# A minibinder against a NadR/Ttd14 AAA domain-containing protein

## The starting design

The starting design was a 65-residue minibinder modelled against a NadR/Ttd14 AAA domain-containing protein from Agricanvirus.

Starting binder: MKEKIKYNLIVLGPDGVKREHTMYVREEDFEDAIAAYVRAFGRYFALLRAIPDDMTEDFPGLNNR

Target, possibly one domain of the protein: MSEITVKVVGPIQAGKTAIASLLDNALRANGITAKIQSDSALSYLREAKNHVPTNVSVTIIDGTTDGVREFGNSDDVIPIRGRIMGIEVQPVKYTPAEATVVALADANAFAVYRREWLNNASMAVWVGDFHVESDAIDCANTLAEKYGTIADFLYKAGL

In silico complex, binder last:
């Protein structure tokens, strides 16, 4: 039996319930009954499609692996709060439940982080995951250029 | 003068995936830095735990690098 999970994610008040409602309606119109997990009552969820915000932006990613970027243009979704110190790439073991930084040999994906200085601390902030190492490197170099900073690939420094 | 300590922040992302965010901060600044992290990013990442890196061997899995 194949199982597909659809997650509608985004900031608070972005219109997530309305988008979930549209997806549920489209699936049901095509004979597919989804199991719904929502904080909203089911009757309210099904009405929410009538209240889609006029300026919502949705990215749909059609992929066969977990290495696709999980947040659309994610640097716009998670605001910059501190001074950007750099962009970092780390090898990760990615599953739908968790992403853990691992040695390069054990990695199945690559995560990109924004390093920010805030409140006397250096803090990493996740930007996205990439299945292919070169895509993560390209993302990091693009962000480093955009912010006038450096991209850091220290995971490659060891033999 | 005290050196910065690496902390592993175990966070739940907006995509429902648990991740490690690293933080480097002096021990005396840690509580203020955690409060700042929650204020700055708490709408996007739910902070579950903050663990000094020298203790990661006692918490395998999410904390293991």
């Amino acid at each position: 039996m194949s199982e597909i999970t659809v997650k509608v994610v985004g900031p608070i008040q972005a219109g997530k319930t309305a988008i979930a409602s549209l997806l549920d309606n489209a699936l049901r119109a095509n004979g597919i009954t989804a199991k719904i997990q929502s904080d909203s009552a089911l009757s309210y969820l099904r009405e929410a499609k009538n209240h889609v915000p006029t300026n919502v932006s949705v990215t749909i990613i059609d992929g066969t692996t977990d290495g696709v970027r999980e947040f659309g243009n994610s640097d716009d979704v998670i605001p910059i709060r501190g001074r950007i110190m750099g962009i970092e790439v780390q090898p990760v073991k990615y599953t739908p439940a968790e992403a853990t930084v691992v040695a390069l040999a054990d990695a199945n994906a690559f995560a990109v982080y924004r390093r920010e200085w805030l409140n006397n601390a250096s803090m990493a902030v996740w930007v996205g995951d990439f299945h292919v190492e070169s895509d993560a490197i390209d993302c990091a170099n693009t962000l480093a250029e955009k912010y006038g900073t450096i991209a850091d690939f220290l995971y490659k420094a060891g033999l | 003068m005290k050196e910065k300590i690496k902390y592993n922040l175990i966070v739940l992302g907006p995509d429902g995936v648990k991740r490690e965010h690293t933080m480097y901060v002096r021990e005396e600044d840690f509580e203020d830095a955690i409060a700042a992290y929650v204020r700055a990013f708490g709408r996007y990442f739910a902070l579950l735990r903050a663990i000094p890196d020298d203790m990661t061997e006692d918490f395998p899995g999410l904390n293991n690098r």

Every structure and outcome here was computed, and no affinity was measured.

The binder's second strand ran along the target's strands, with K18 making backbone hydrogen bonds to target A97 and A99, T22 to target A124, and Y24 to target S122. Binder helix 1 and the loop after it lay against a surface that included target I78, P79, R81 and N119. Each variant below was made from the best binder so far, the incumbent, and compared with it. All replacements were in the binder.

## Helix 1, strand 2 and the loop leading into the strand

F41Q made predicted binding far weaker. In helix 1, the phenylalanine had rested against target I78, R81 and V125, whereas the variant could not be placed on the target with confidence. A polar amide was probably a poor substitute for a ring among these largely aliphatic side chains.

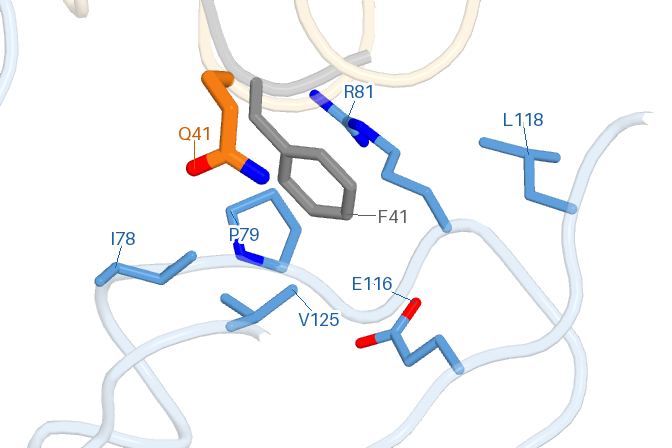
F41Q laid onto the incumbent's pose near target I78, R81 and V125, with the old side chain in gray, the new one in orange and target residues in blue. Each close-up shows one of several predicted models, with close polar atoms joined by dashes; a bond that most other predictions lack is treated as absent in the text.

With P14K and E20L together, predicted binding was much weaker. The loop proline had only grazed target V9, and the strand glutamate had hydrogen-bonded to the backbone of target V101. No reliable pose emerged, and the effects of the two replacements could not be separated.

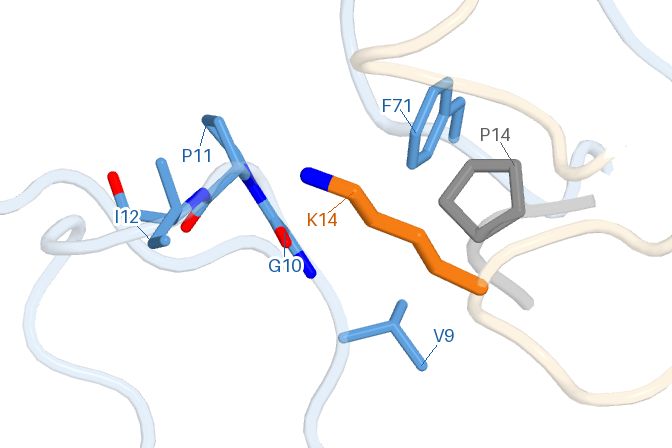
P14K overlaid on the incumbent's pose, near target V9, P11, I12 and F71.

R19I weakened predicted binding sharply. This strand 2 arginine had lain against target W126 and formed a salt bridge with target D129. Isoleucine has neither its reach nor its charge, which may explain why the variant had no dependable placement.

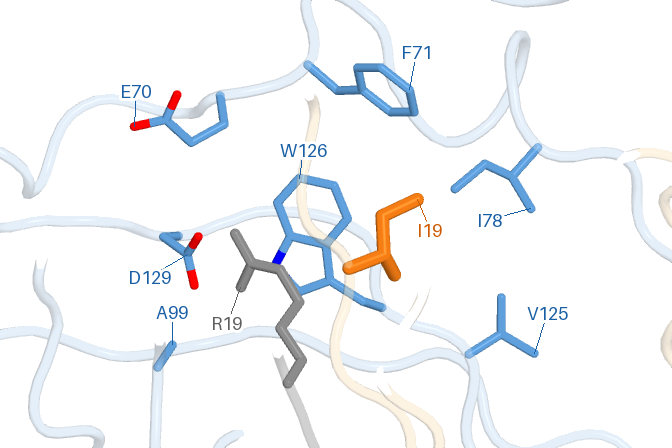
R19I overlaid on the incumbent's pose, with target A99, W126 and D129.

Predicted binding was weaker for F41V. Valine kept the contact with target V125 but lost those with target I78 and R81. Elsewhere, binder A36 gained a contact with target L118, and binder Y44 a hydrogen bond to the backbone of target V77. The setback was smaller than with glutamine, suggesting that nonpolar character preserved part of the fit and that the ring's size supplied more.

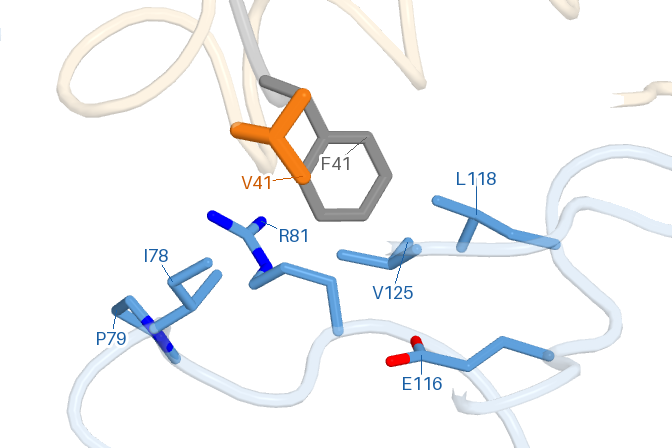
F41V among target I78, R81, L118 and V125.

D32F left predicted binding essentially unchanged. In helix 1, the aspartate had used its backbone to hydrogen-bond with target N119, and the phenylalanine leaned against that same residue instead. The position seemed to tolerate very different side chains. The replacement was not carried forward.

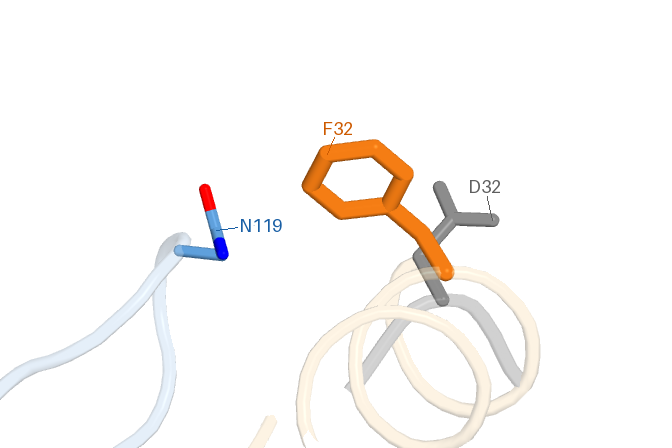
D32F beside target N119.

Combining D15G with F41N gave far weaker predicted binding and no trustworthy pose. Glycine removed a negative loop charge that had sat near the like charge of target D129, while asparagine removed the ring that had met target I78, R81 and V125. The resemblance to F41Q pointed to position 41, although the effect of D15G alone remained unknown.

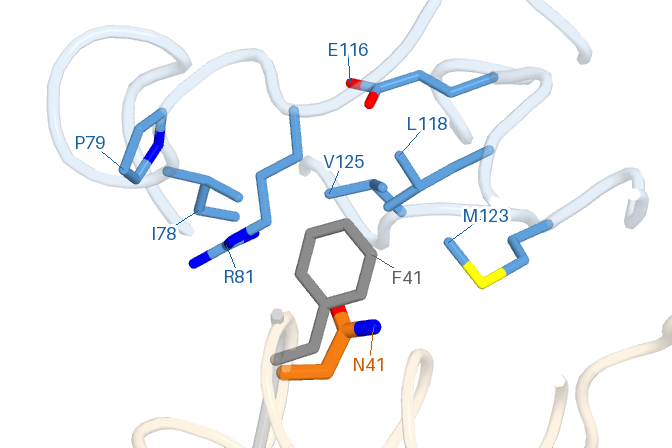
F41N with target I78, R81, M123 and V125.

The variant carrying K18W and R19W was predicted to bind much more weakly. Besides its backbone pairing, the lysine had contacted target E98, and the arginine had engaged target W126 and D129. With two bulky, neutral rings replacing positive charges near acidic residues, the binder found no convincing position. Given R19I, losing the arginine could have been enough.

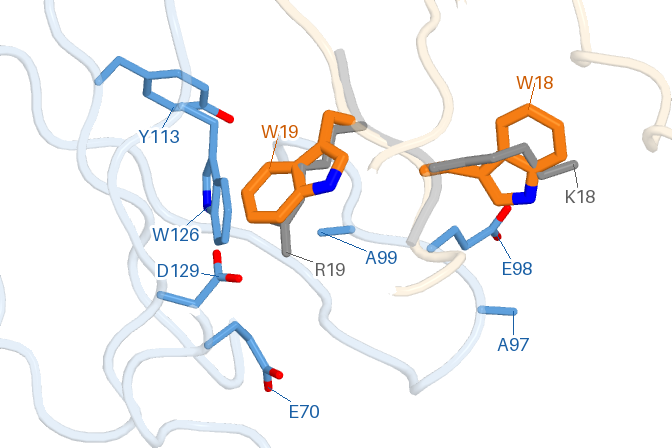
K18W and R19W overlaid on the incumbent's pose, near target E98, W126 and D129.

## The terminal loops and strand 2

K4P made predicted binding stronger. The lysine, in the binder's N-terminal loop, had touched target W117, whereas the proline held no consistent target contact. Binder V17 gained a contact with target A99. The local contacts did not explain the improvement, though proline may have helped indirectly by restricting the backbone. This variant became the incumbent, and K4P was carried forward.

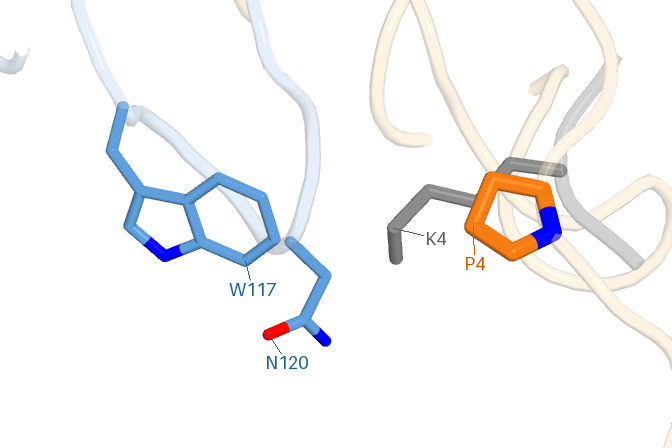
K4P near target W117 and N120.

Y24S together with V25F left predicted binding far weaker. At the far end of strand 2, the tyrosine had rested on target R115 and S122, and the valine on target A121. The variant could not be positioned reliably. Lost aromatic packing at position 24, crowding at position 25, or both could have been responsible.

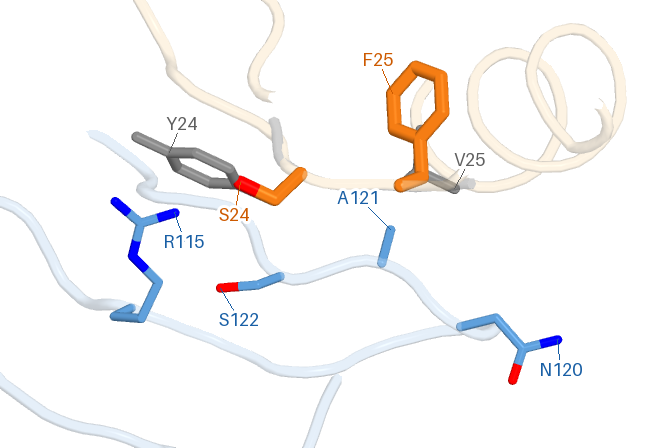
Y24S and V25F with target R115, A121 and S122.

Predicted binding became much weaker with R19H and R65V. In the incumbent, binder R19 contacted target A99 and W126 and paired with target D129. The C-terminal R65 touched target I150 and made a backbone hydrogen bond to target R83. The variant had no credible pose. Histidine, shorter and mostly neutral, was unlikely to keep the salt bridge, though this pair did not isolate its effect.

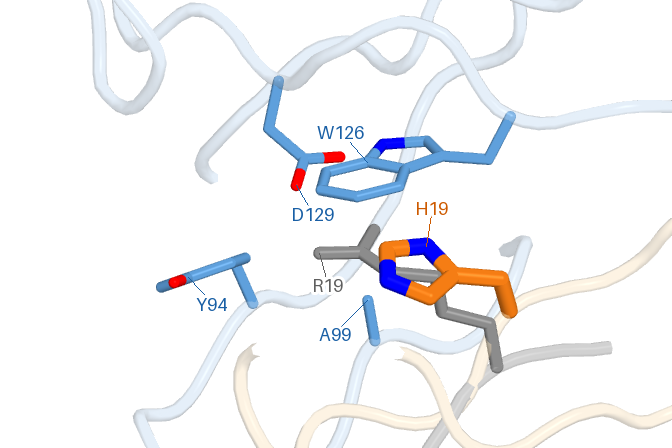
R19H overlaid on the incumbent's pose, with target Y94, A99, W126 and D129.

On its own, Y24Q greatly weakened predicted binding. Glutamine retained the backbone hydrogen bond with target S122 but lost the ring's packing against target R115 and S122. The binder shifted, its T22 losing a backbone hydrogen bond to target R115 and its D15 a contact with target W126. The tyrosine therefore appeared to seat the strand in a way that backbone pairing alone could not.

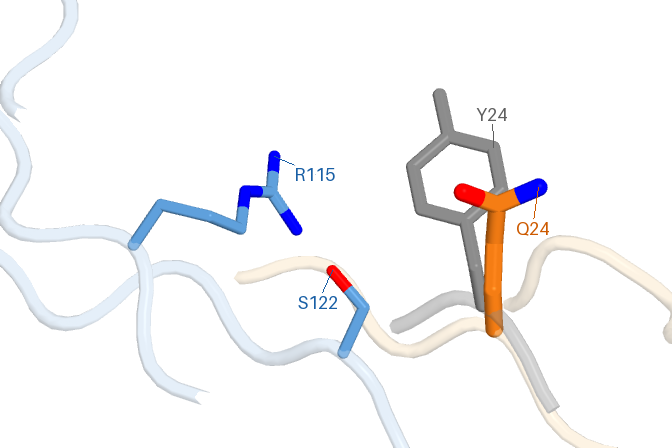
Y24Q beside target R115 and S122.

For R65K, predicted binding stayed about the same. Lysine kept the positive charge but made no lasting contact with the target, so the arginine's contacts with target R83 and I150 seemed to contribute little. That also made R19H the likelier cause of the loss seen with R19H and R65V. The incumbent kept its arginine.

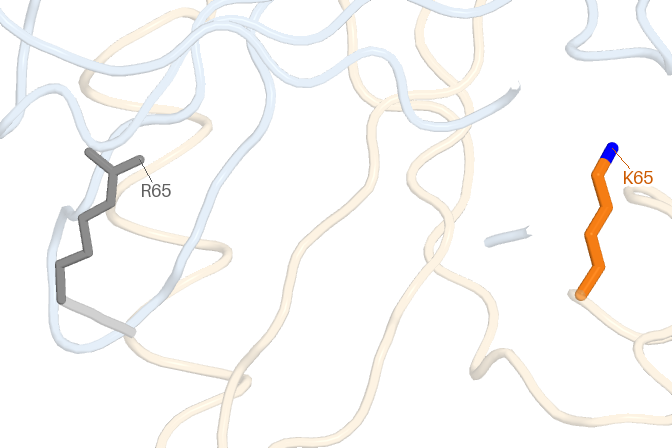
R65K, with the old binder laid onto the new pose and no target residue close enough to be drawn.

R19L paired with N64W produced far weaker predicted binding. Leucine could offer a nonpolar surface to target A99 and W126, but no charge to target D129. In the binder's tail, the asparagine had only brushed target M85. No pose was reliable, which fitted the other replacements of R19, although the bulky tryptophan might have contributed.

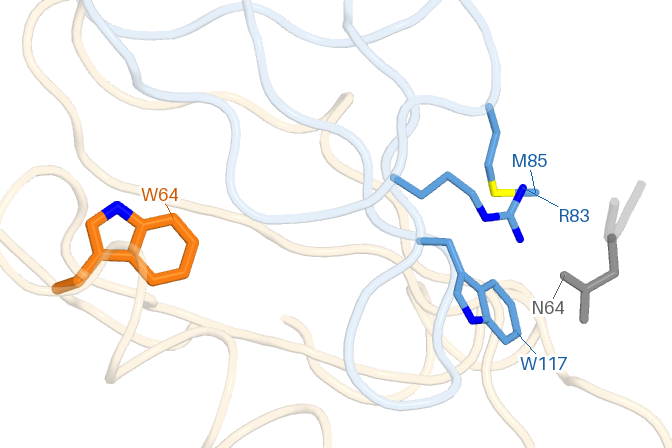
N64W overlaid on the incumbent's pose, near target R83, M85 and W117.

With R19F and N64S, predicted binding was again much weaker. The binder's placement was uncertain even with a small residue at position 64, where the contact with target M85 had been marginal. The simplest reading was that an aromatic ring near target W126 could not stand in for an arginine that also reached target D129.

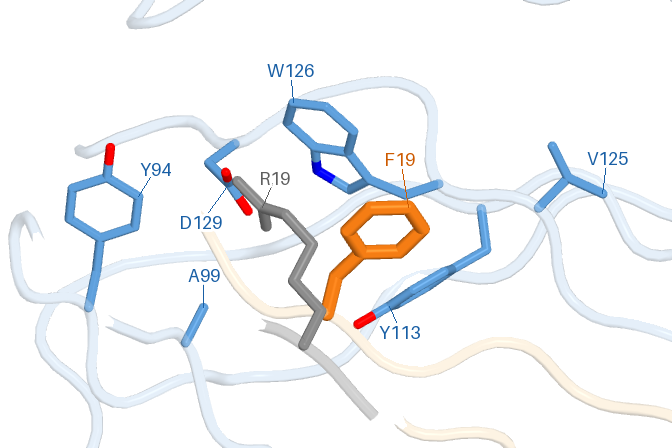
R19F overlaid on the incumbent's pose, among target A99, Y113, W126 and D129.

## The middle of strand 2

M23H combined with D32F was predicted to bind far more weakly. The methionine had lain against target A121 and M123, and histidine kept only the latter contact. Binder V17 and R19 both lost touch with target A99, as did binder D15 with target W126. The new phenylalanine met target N119 as it had before. Since D32F alone had made little difference in the starting design, M23H was the likelier cause, perhaps because a rigid polar ring fitted less well than a flexible nonpolar chain.

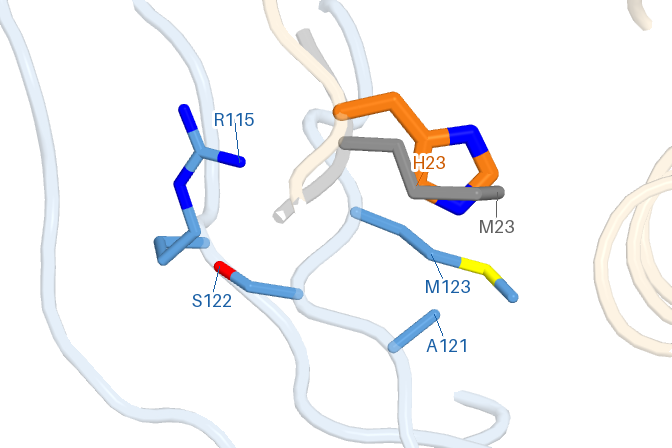
M23H with target R115, A121, S122 and M123.

K2S and E20I together strengthened predicted binding. Neither lysine nor serine at loop position 2 had a steady contact with the target. In the incumbent, binder E20 only skimmed target A99, T100, V101 and Y113, and isoleucine made similarly light contact with target A99 and Y113. The contacts did not account for the gain. Isoleucine's preference for strands may have helped, but neither replacement was tested alone. Both were kept.

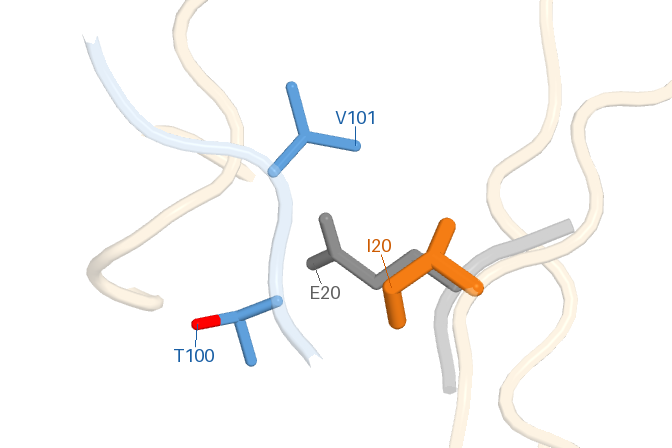
E20I near target T100 and V101.

## The whole interface

The best design overall carried K2S, K4P and E20I. Its predicted binding was far stronger than that of the starting design, and its interface was modelled with confidence.

Final binder: MSEPIKYNLIVLGPDGVKRIHTMYVREEDFEDAIAAYVRAFGRYFALLRAIPDDMTEDFPGLNNR

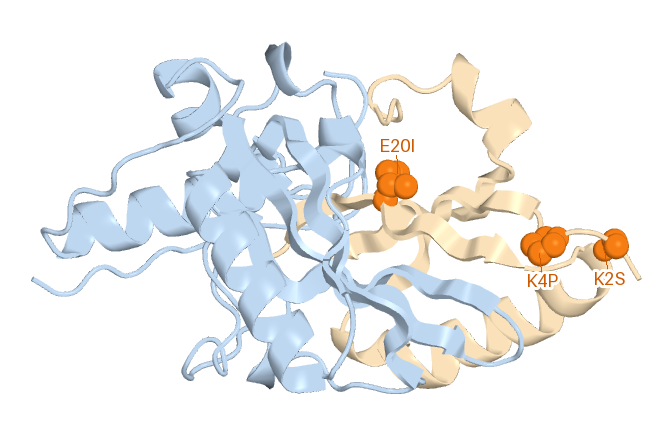
The final complex, with the target in pale blue, the binder in pale orange and the side chains changed by K2S, K4P and E20I as orange spheres.

The predictions favored a binder strand paired with the target's backbone through positions 18, 22 and 24. Along it, they favored arginine at 19, lying on target W126 and reaching target D129, and tyrosine at 24, against target R115 and S122. On less direct evidence, they preferred a flexible nonpolar residue such as methionine at 23. In helix 1, they favored a large hydrophobic ring at 41, against target R81 and V125. Binder H21, Y37, Y44 and F45 also lined the interface but were never varied.

The changes to avoid, by these predictions, were neutral replacements for binder R19, smaller or polar residues at 41, and polar residues lacking the ring at 24. Positions 32 and 65 each tolerated a replacement. The gains in predicted binding came with proline at 4 and the pairing of serine at 2 with isoleucine at 20, all of which had little or no target contact and left the main interface side chains in place.